Nanobody mutations against a strand and loop surface of a type VI secretion protein

The target is a type VI secretion protein, or possibly one domain of it. The surface covered by the binder, a nanobody, is a short exposed strand flanked by loops. Much of it is greasy, with aromatic and branched side chains facing outward, but an acidic residue sits beside the end of the strand. A binder here has to satisfy both characters at once, along with the strand's exposed backbone.

Target sequence: MGSPVSLKGHMHVCPKVDPGPRPHIGGPVISTQQSFVTVDGIPIATVGDTCICTGVPTNDGIASGSTIANINGKSIARQGDPCDHGGKLTQGVPWLTFE
Starting nanobody sequence: QVQLQESGGGLVAAGGSLRLSCAASGNISSIFMMGWYRQAPGKERELVASITSIGLTFYADSVKGRFTISRDNAKNTVYLAMASLKPEDTAVYYCAATKSFDLRGSIGSPKNYDYWGQGTQVTVSS

This is the structural model for those sequences.
Amino acid sequence: MGSPVSLKGHMHVCPKVDPGPRPHIGGPVISTQQSFVTVDGIPIATVGDTCICTGVPTNDGIASGSTIANINGKSIARQGDPCDHGGKLTQGVPWLTFE
Amino acid sequence: QVQLQESGGGLVAAGGSLRLSCAASGNISSIFMMGWYRQAPGKERELVASITSIGLTFYADSVKGRFTISRDNAKNTVYLAMASLKPEDTAVYYCAATKSFDLRGSIGSPKNYDYWGQGTQVTVSS
Repeated sequence: MGSPVSLKGHMHVCPKVDPGPRPHIGGPVISTQQSFVTVDGIPIATVGDTCICTGVPTNDGIASGSTIANINGKSIARQGDPCDHGGKLTQGVPWLTFE
Repeated sequence: QVQLQESGGGLVAAGGSLRLSCAASGNISSIFMMGWYRQAPGKERELVASITSIGLTFYADSVKGRFTISRDNAKNTVYLAMASLKPEDTAVYYCAATKSFDLRGSIGSPKNYDYWGQGTQVTVSS
């Protein structure tokens, strides 16, 4: 069963808390490495793309993605895929899924 | 600039098989989608099959089950294996490529493709 493909602007959640405490919270994918393959004009996210954590100045990244589909050698990111801080992407395109 | 060169066309008896090849050269980095179109005399150019670098493939209804598109990324080459050929498959077959595509877009439109080959003739005798 494949997972829905995530796009620029799709959200992640981040469970990390910095000292203080300063919760990271999560936020959208804000930067994508490619802009040519799109859904409704919005670029598809891939592994290594940047997600903002709204609670801290430090950005998160997409850690892993599809095992079968990539763009320019970077795996396509999907809803549920892990981010570097220990969270995950929470949104995707329901009609476009990859394993 | 991308150049596309088709090969493998020819004359074949009905029920026979052919394998078309399309080699891409030039500025070929990031080619996302390649496809085959065909044009019979007096008809408009129509989609036969297309393949993306992410594993999605598309076929015209008239060729499903008989034709198979495949891609060798190391050689920057796309292939069309044609089996159970019929006289109505007779046409000039064109290779096409594009570096970008919107996945909600219409797959069959020739306007999706930026680069085109010169064509190879396939003739299926009855």

Residues are numbered sequentially along each chain, so nanobody positions do not follow antibody schemes. In the starting model, CDR3 did most of the work. The binder's F101 and L103 paired backbone to backbone with the target's F36 and T38, while D102 reached T38 and the backbone of D40 and G41. From CDR2, I54 and L56 packed against A69, I76 and F98. All structures and binding effects described here were computed from models, and none has been tested at the bench.

Trial 1 combined S100→T, F101→L and R104→L, all in CDR3. In the template, the binder's S100 packed on the target's F36, F101 made backbone hydrogen bonds to F36 and T38, and R104 formed a salt bridge with D40 while leaning on W95. Let's talk about what the trio did: it was predicted to hurt binding badly, so the template stayed. The new contacts could not be modeled reliably. One likely problem is that leucine at 104 set a greasy side chain beside acidic D40.

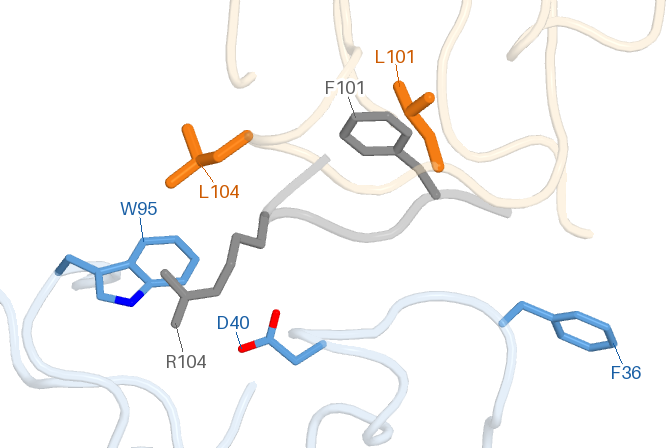
Binder mutations R104→L and F101→L near target residues F36, D40 and W95, laid onto the earlier pose, with old side chains gray, new ones orange and target residues blue. The close-ups each come from a single predicted structure, whose polar contacts are dashed; the text counts only contacts that most of the models share.

Trial 2 took S100→M, D102→F and L103→Y. S100 touched F36. D102 hydrogen-bonded to T38 and to the backbone of D40 and G41, despite sharing a negative charge with D40, and L103 packed on V37 and L96. Here the triple mutant lowered predicted binding sharply, and the template was kept. No dependable arrangement emerged for the new side chains. Phenylalanine cannot replace the hydrogen bonds of an aspartate, which probably contributed.

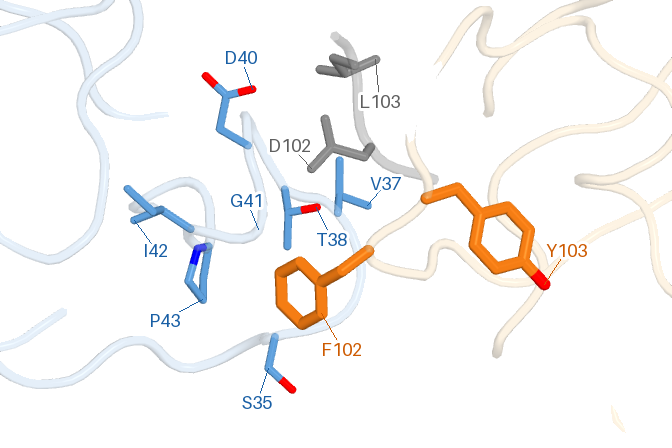
Binder mutations D102→F and L103→Y laid onto the earlier pose, near target residues V37, T38, D40 and G41.

Trial 3 paired a CDR1 mutation, S30→I, with F101→Y and L103→T in CDR3. S30 only grazed the target's N72, F101 contributed its backbone hydrogen bonds, and L103 packed on V37 and L96 while its backbone bonded to T38. Scoring the combination suggested much poorer binding to the target, and it was set aside. The model gave no trustworthy contacts for the three. Threonine is smaller and more polar than leucine, so it likely suited the greasy spot at 103 less well.

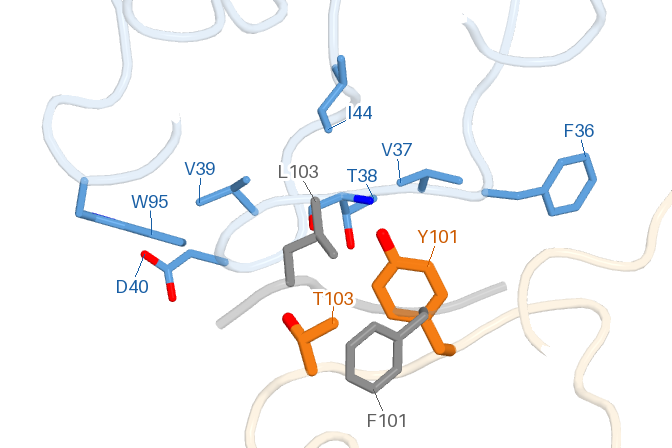
Binder mutations L103→T and F101→Y laid onto the earlier pose, near target residues F36, V37, T38 and D40.

Trial 4 put serine at three places: I54→S and L56→S in CDR2, and R104→S in CDR3. I54 had packed on A69, I76 and F98, L56 on F98, and R104 had its salt bridge with D40. With these serines, the binder appeared in the predictions to bind the target far less tightly, so the template was unchanged. Where the serines would settle was unclear. The loss of two greasy side chains from a greasy patch is a plausible cause, though the arginine changed too.

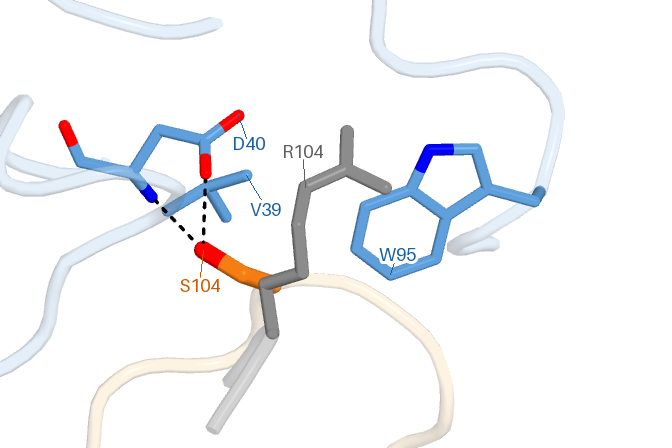
Binder mutation R104→S near target residues V39, D40 and W95.

Trial 5 joined S30→P, I54→T and D102→T. S30 brushed N72, I54 sat on A69, I76 and F98, and D102 held its hydrogen bonds to T38 and the D40 and G41 backbone. The triple variant — a drop, predicted to bind the target much worse. The template carried on, and the variant's own contacts stayed unresolved. Threonine is polar but uncharged, so it was probably a weak stand-in for aspartate.

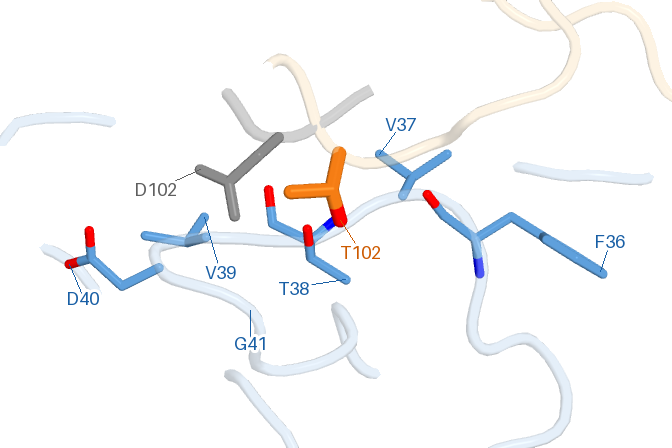
Binder mutation D102→T laid onto the earlier pose, near target residues T38, V39, D40 and G41.

Trial 6 tested L56→F, F101→Y and L103→P. L56 packed on F98, F101 bonded through its backbone to F36 and T38, and L103 combined packing on V37 and L96 with a backbone bond to T38. The variant was scored, and the predicted verdict was strongly detrimental, leaving the template in place. Its contacts could not be placed with any assurance. Proline is rigid and poorly suited to backbone pairing, which may have disturbed the contact with the strand.

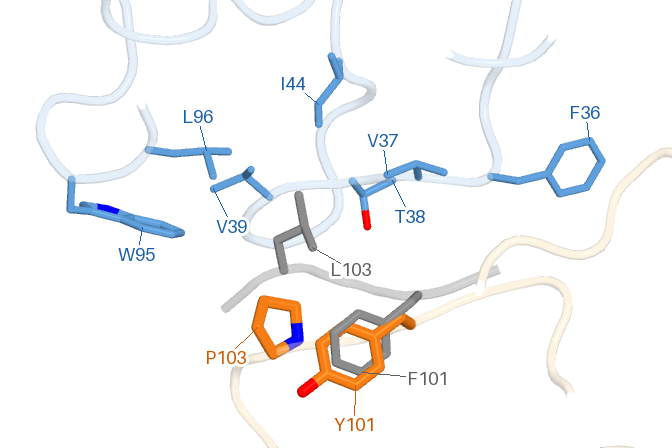
Binder mutations L103→P and F101→Y laid onto the earlier pose, near target residues V37, T38, V39 and L96.

Trial 7 brought together F32→I in CDR1, L56→V in CDR2 and D102→M in CDR3. F32 packed on V37, L56 on F98, and D102 made its polar contacts with T38, D40 and G41. Let's talk about the result: binding was predicted to suffer heavily, and the mutations were not carried forward. The modeled position of the new residues was too uncertain to read. Methionine has neither the charge nor the hydrogen-bonding ability of aspartate, a likely part of the loss.

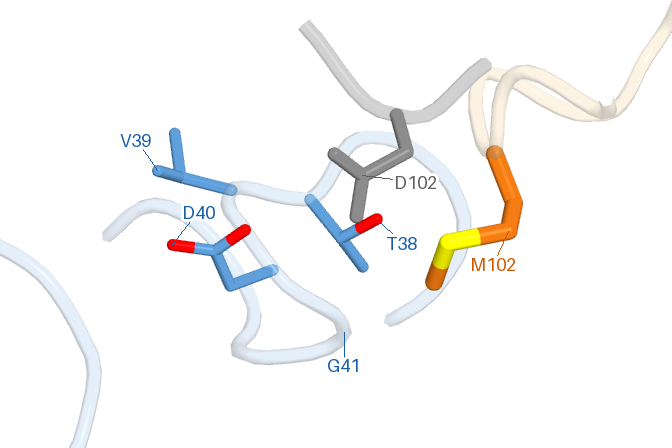
Binder mutation D102→M laid onto the earlier pose, near target residues T38, V39, D40 and G41.

Trial 8 combined I28→T and F32→L in CDR1 with R104→N in CDR3. I28 had no steady contact with the target, F32 packed on V37, and R104 held the salt bridge with D40. Here the three mutations raised predicted binding by a wide margin, and all became part of the template. L32 now packed on F36, while N104 only skimmed D40. F101 gained packing on V37, and L103 gained V39 plus a backbone bond to D40 but gave up V37; D102 no longer packed on V39. The added contacts may have helped, but they do not fully explain so large a gain when a salt bridge was lost.

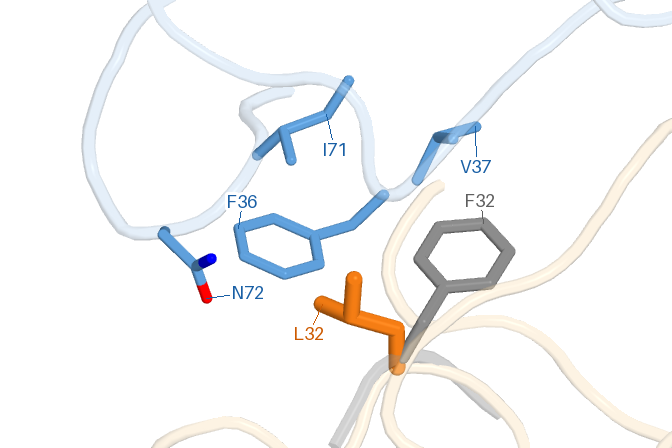
Binder mutation F32→L near target residues F36, V37, I71 and N72.

Trial 9 started from that new template with I31→V, L32→F and F101→Y. I31 had no steady contact, L32 packed on F36, and F101 paired with F36 and T38 while packing on V37. Scoring this set suggested far poorer binding to the target, so L32 and F101 stayed. F32 returned to V37, and Y101 kept its backbone bonds but lost the V37 packing. N104 gained a hydrogen bond to D40 and packing on D40 and W95, while L103 lost its backbone bond to D40. This mixture of gains and losses does not account for the size of the drop.

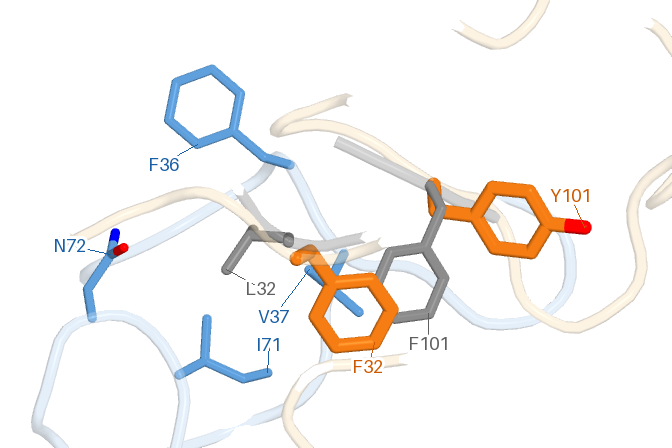
Binder mutations F101→Y and L32→F near target residues F36, V37, I71 and N72.

Trial 10 made L56→P, S100→G and F101→Y. In the current template L56 packed on L96 and F98, S100 on F36, and F101 on V37 alongside its backbone bonds. With all three changed, the binder was predicted to hold the target far less tightly, and the template stood. The resulting interface was not defined well enough to describe. Glycine has no side chain to rest on F36 and adds flexibility, a possible factor.

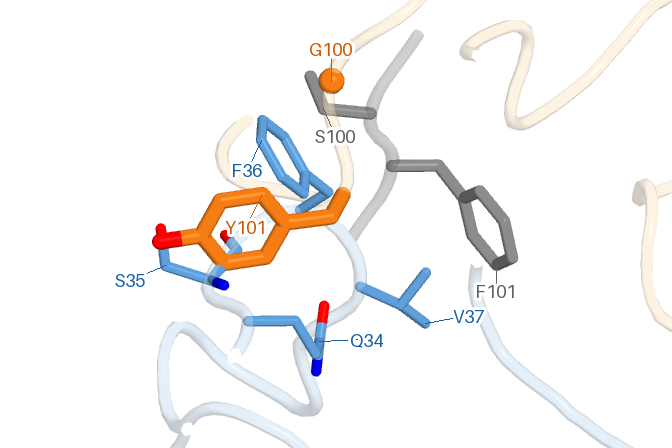
Binder mutations F101→Y and S100→G laid onto the earlier pose, near target residues S35, F36 and V37.

Trial 11 combined S53→L in CDR2 with K99→Q and F101→Y in CDR3. S53 and K99 made only marginal contact, with N70 and F36 respectively, while F101 had its backbone bonds and V37. The triple variant — another drop, with much worse predicted binding, and none of it was kept. Its new contacts remained unsettled. Since two of the replaced residues had done so little, the earlier contacts do not explain the scale of the loss.

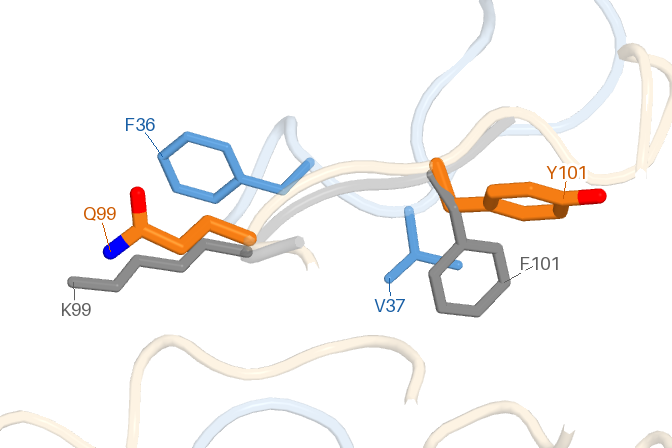
Binder mutations F101→Y and K99→Q near target residues F36 and V37.

Trial 12 used S29→F and L32→F in CDR1 with F101→Y in CDR3. S29 had no steady contact, L32 packed on F36, and F101 made its backbone bonds and touched V37. The variant was scored, and the predicted verdict was beneficial, a plain gain that made it the new template. Neither F29 nor F32 touched the target steadily. Y101 kept F101's contacts and added a backbone hydrogen bond to T38. Elsewhere I31 met N72, I54 met I71 and K99 packed on F36, though L103 lost its backbone bond to D40. The added packing may have helped. Trial 9 shared L32→F and F101→Y, so that pair alone does not guarantee a gain.

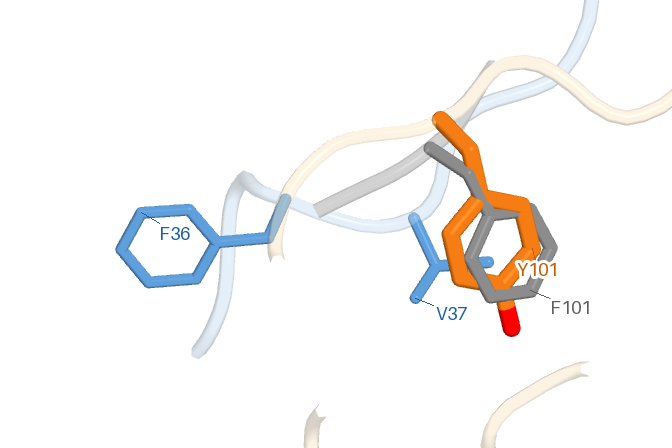
Binder mutation F101→Y near target residues F36 and V37.

Trial 13 changed K99→Y, Y101→H and D102→E. K99 packed on F36, Y101 bonded to the strand and packed on V37, and D102 kept its polar contacts with T38, D40 and G41. Let's talk about the effect: predicted binding was hurt severely, and the template did not move. No clear picture of the new contacts came out. Glutamate keeps the charge but is longer, so the space around D102 may favor the shorter acid.

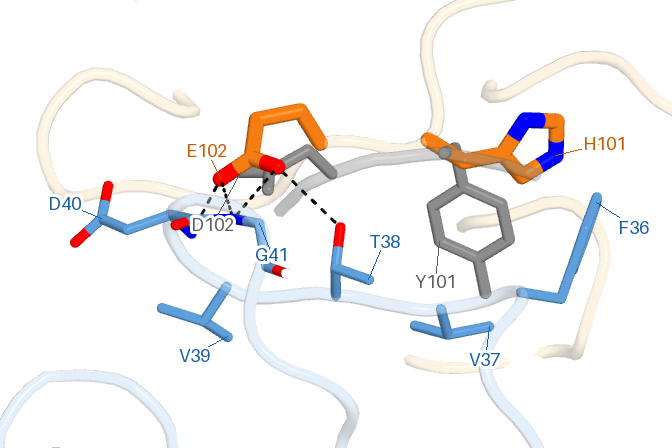
Binder mutations D102→E and Y101→H near target residues V37, T38, D40 and G41.

Trial 14 introduced K99→N, Y101→R and N104→P. K99 packed on F36 and Y101 on V37, while N104 by now hydrogen-bonded to D40 and packed on W95. Here the mutations lowered predicted binding by a large amount and were discarded. The replacements had no well-supported placement. Arginine probably sits poorly where tyrosine met greasy V37.

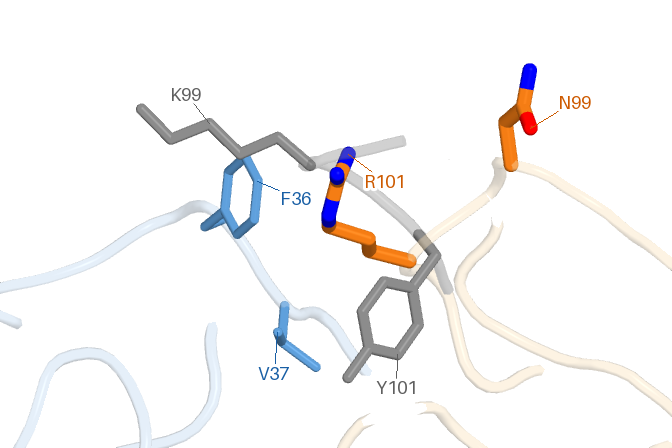
Binder mutations Y101→R and K99→N near target residues F36 and V37.

Trial 15 tried S100→I, Y101→A and L103→F. S100 packed on F36, Y101 on V37, and L103 on V37, V39 and L96, with backbone bonds from 101 and 103. Scoring the trio suggested far poorer binding to the target, and the template was retained. How the new residues would meet the strand was left open. Alanine is too small to replace tyrosine's packing, a likely contributor.

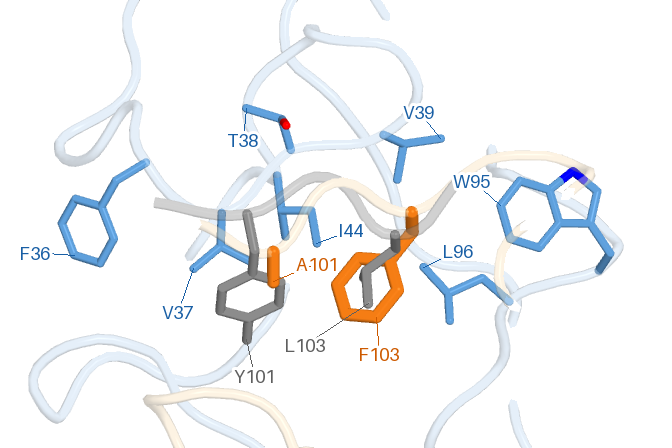
Binder mutations L103→F and Y101→A near target residues F36, V37, V39 and L96.

Trial 16 joined L56→T, S100→M and D102→N. L56 packed on F98, S100 on F36, and D102 bonded to T38 and the backbone of D40 and G41. With these mutations, the binder was predicted to grip the target much less tightly, so they went no further. The altered contacts were not modeled convincingly. Asparagine is close to aspartate in size but uncharged, which hints that the charge matters, although two other residues changed.

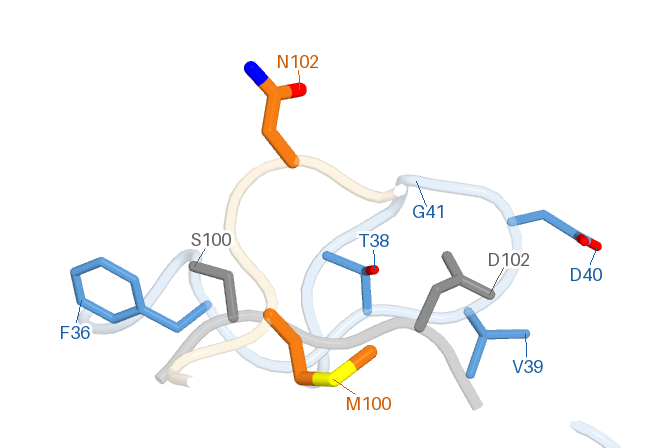
Binder mutations D102→N and S100→M laid onto the earlier pose, near target residues F36, T38, D40 and G41.

Trial 17 made I54→R, Y101→I and L103→M. I54 packed on I71, I76 and F98, Y101 on V37, and L103 on V37, V39 and L96. The triple variant — a drop again, with binding predicted to be much worse, and the template remained as it was. Nothing firm could be said about the new contacts. A charged arginine among those greasy target residues is a probable source of trouble.

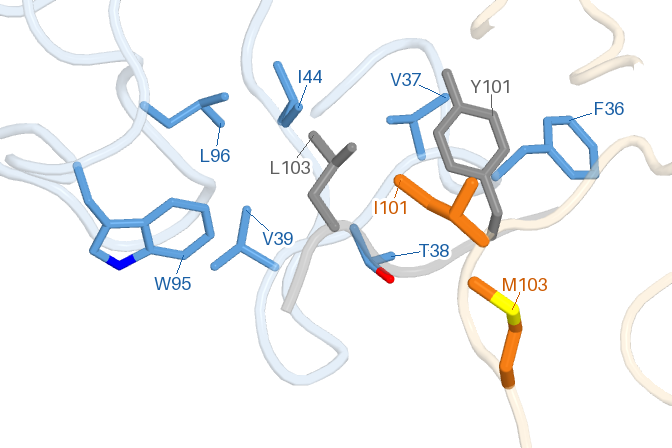
Binder mutations L103→M and Y101→I laid onto the earlier pose, near target residues V37, T38, V39 and L96.

The overall best was the design from trial 12, predicted to bind far better than the start. It differs by I28→T, S29→F, F101→Y and R104→N; position 32 ended as the original phenylalanine.

Best design sequence: QVQLQESGGGLVAAGGSLRLSCAASGNTFSIFMMGWYRQAPGKERELVASITSIGLTFYADSVKGRFTISRDNAKNTVYLAMASLKPEDTAVYYCAATKSYDLNGSIGSPKNYDYWGQGTQVTVSS

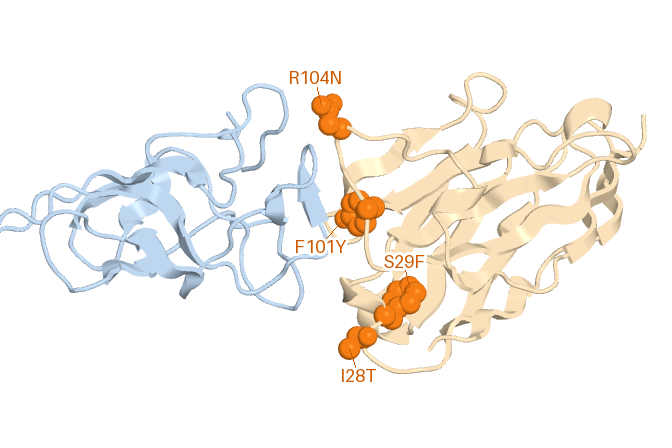
The whole final complex, with the target pale blue, the binder pale orange and the side chains that differ from the start shown as orange spheres.

The predictions favor a binder whose CDR3 pairs with the target's F36 and T38 through its backbone. At 101, an aromatic side chain that can pack on V37 looks best: phenylalanine and tyrosine both appeared in templates, though tyrosine also appeared in several losing sets. At 103, leucine fits the greasy surface of V37, V39 and L96. At 102, aspartate is favored for its hydrogen bonds to T38 and the D40 and G41 backbone; no substitute tried there, even glutamate or asparagine, came through.

Beside D40, position 104 wants a polar side chain. Asparagine served in both improved designs, so the original salt bridge was not essential. In CDR2, greasy I54 and L56 suit I71, I76 and F98, and small serine at 100 suits F36. What to avoid is polar or charged residues at 54, proline at 56, 103 or 104, and any replacement of D102. Because every trial changed three residues at once, these are patterns to weigh, not verdicts on single mutations.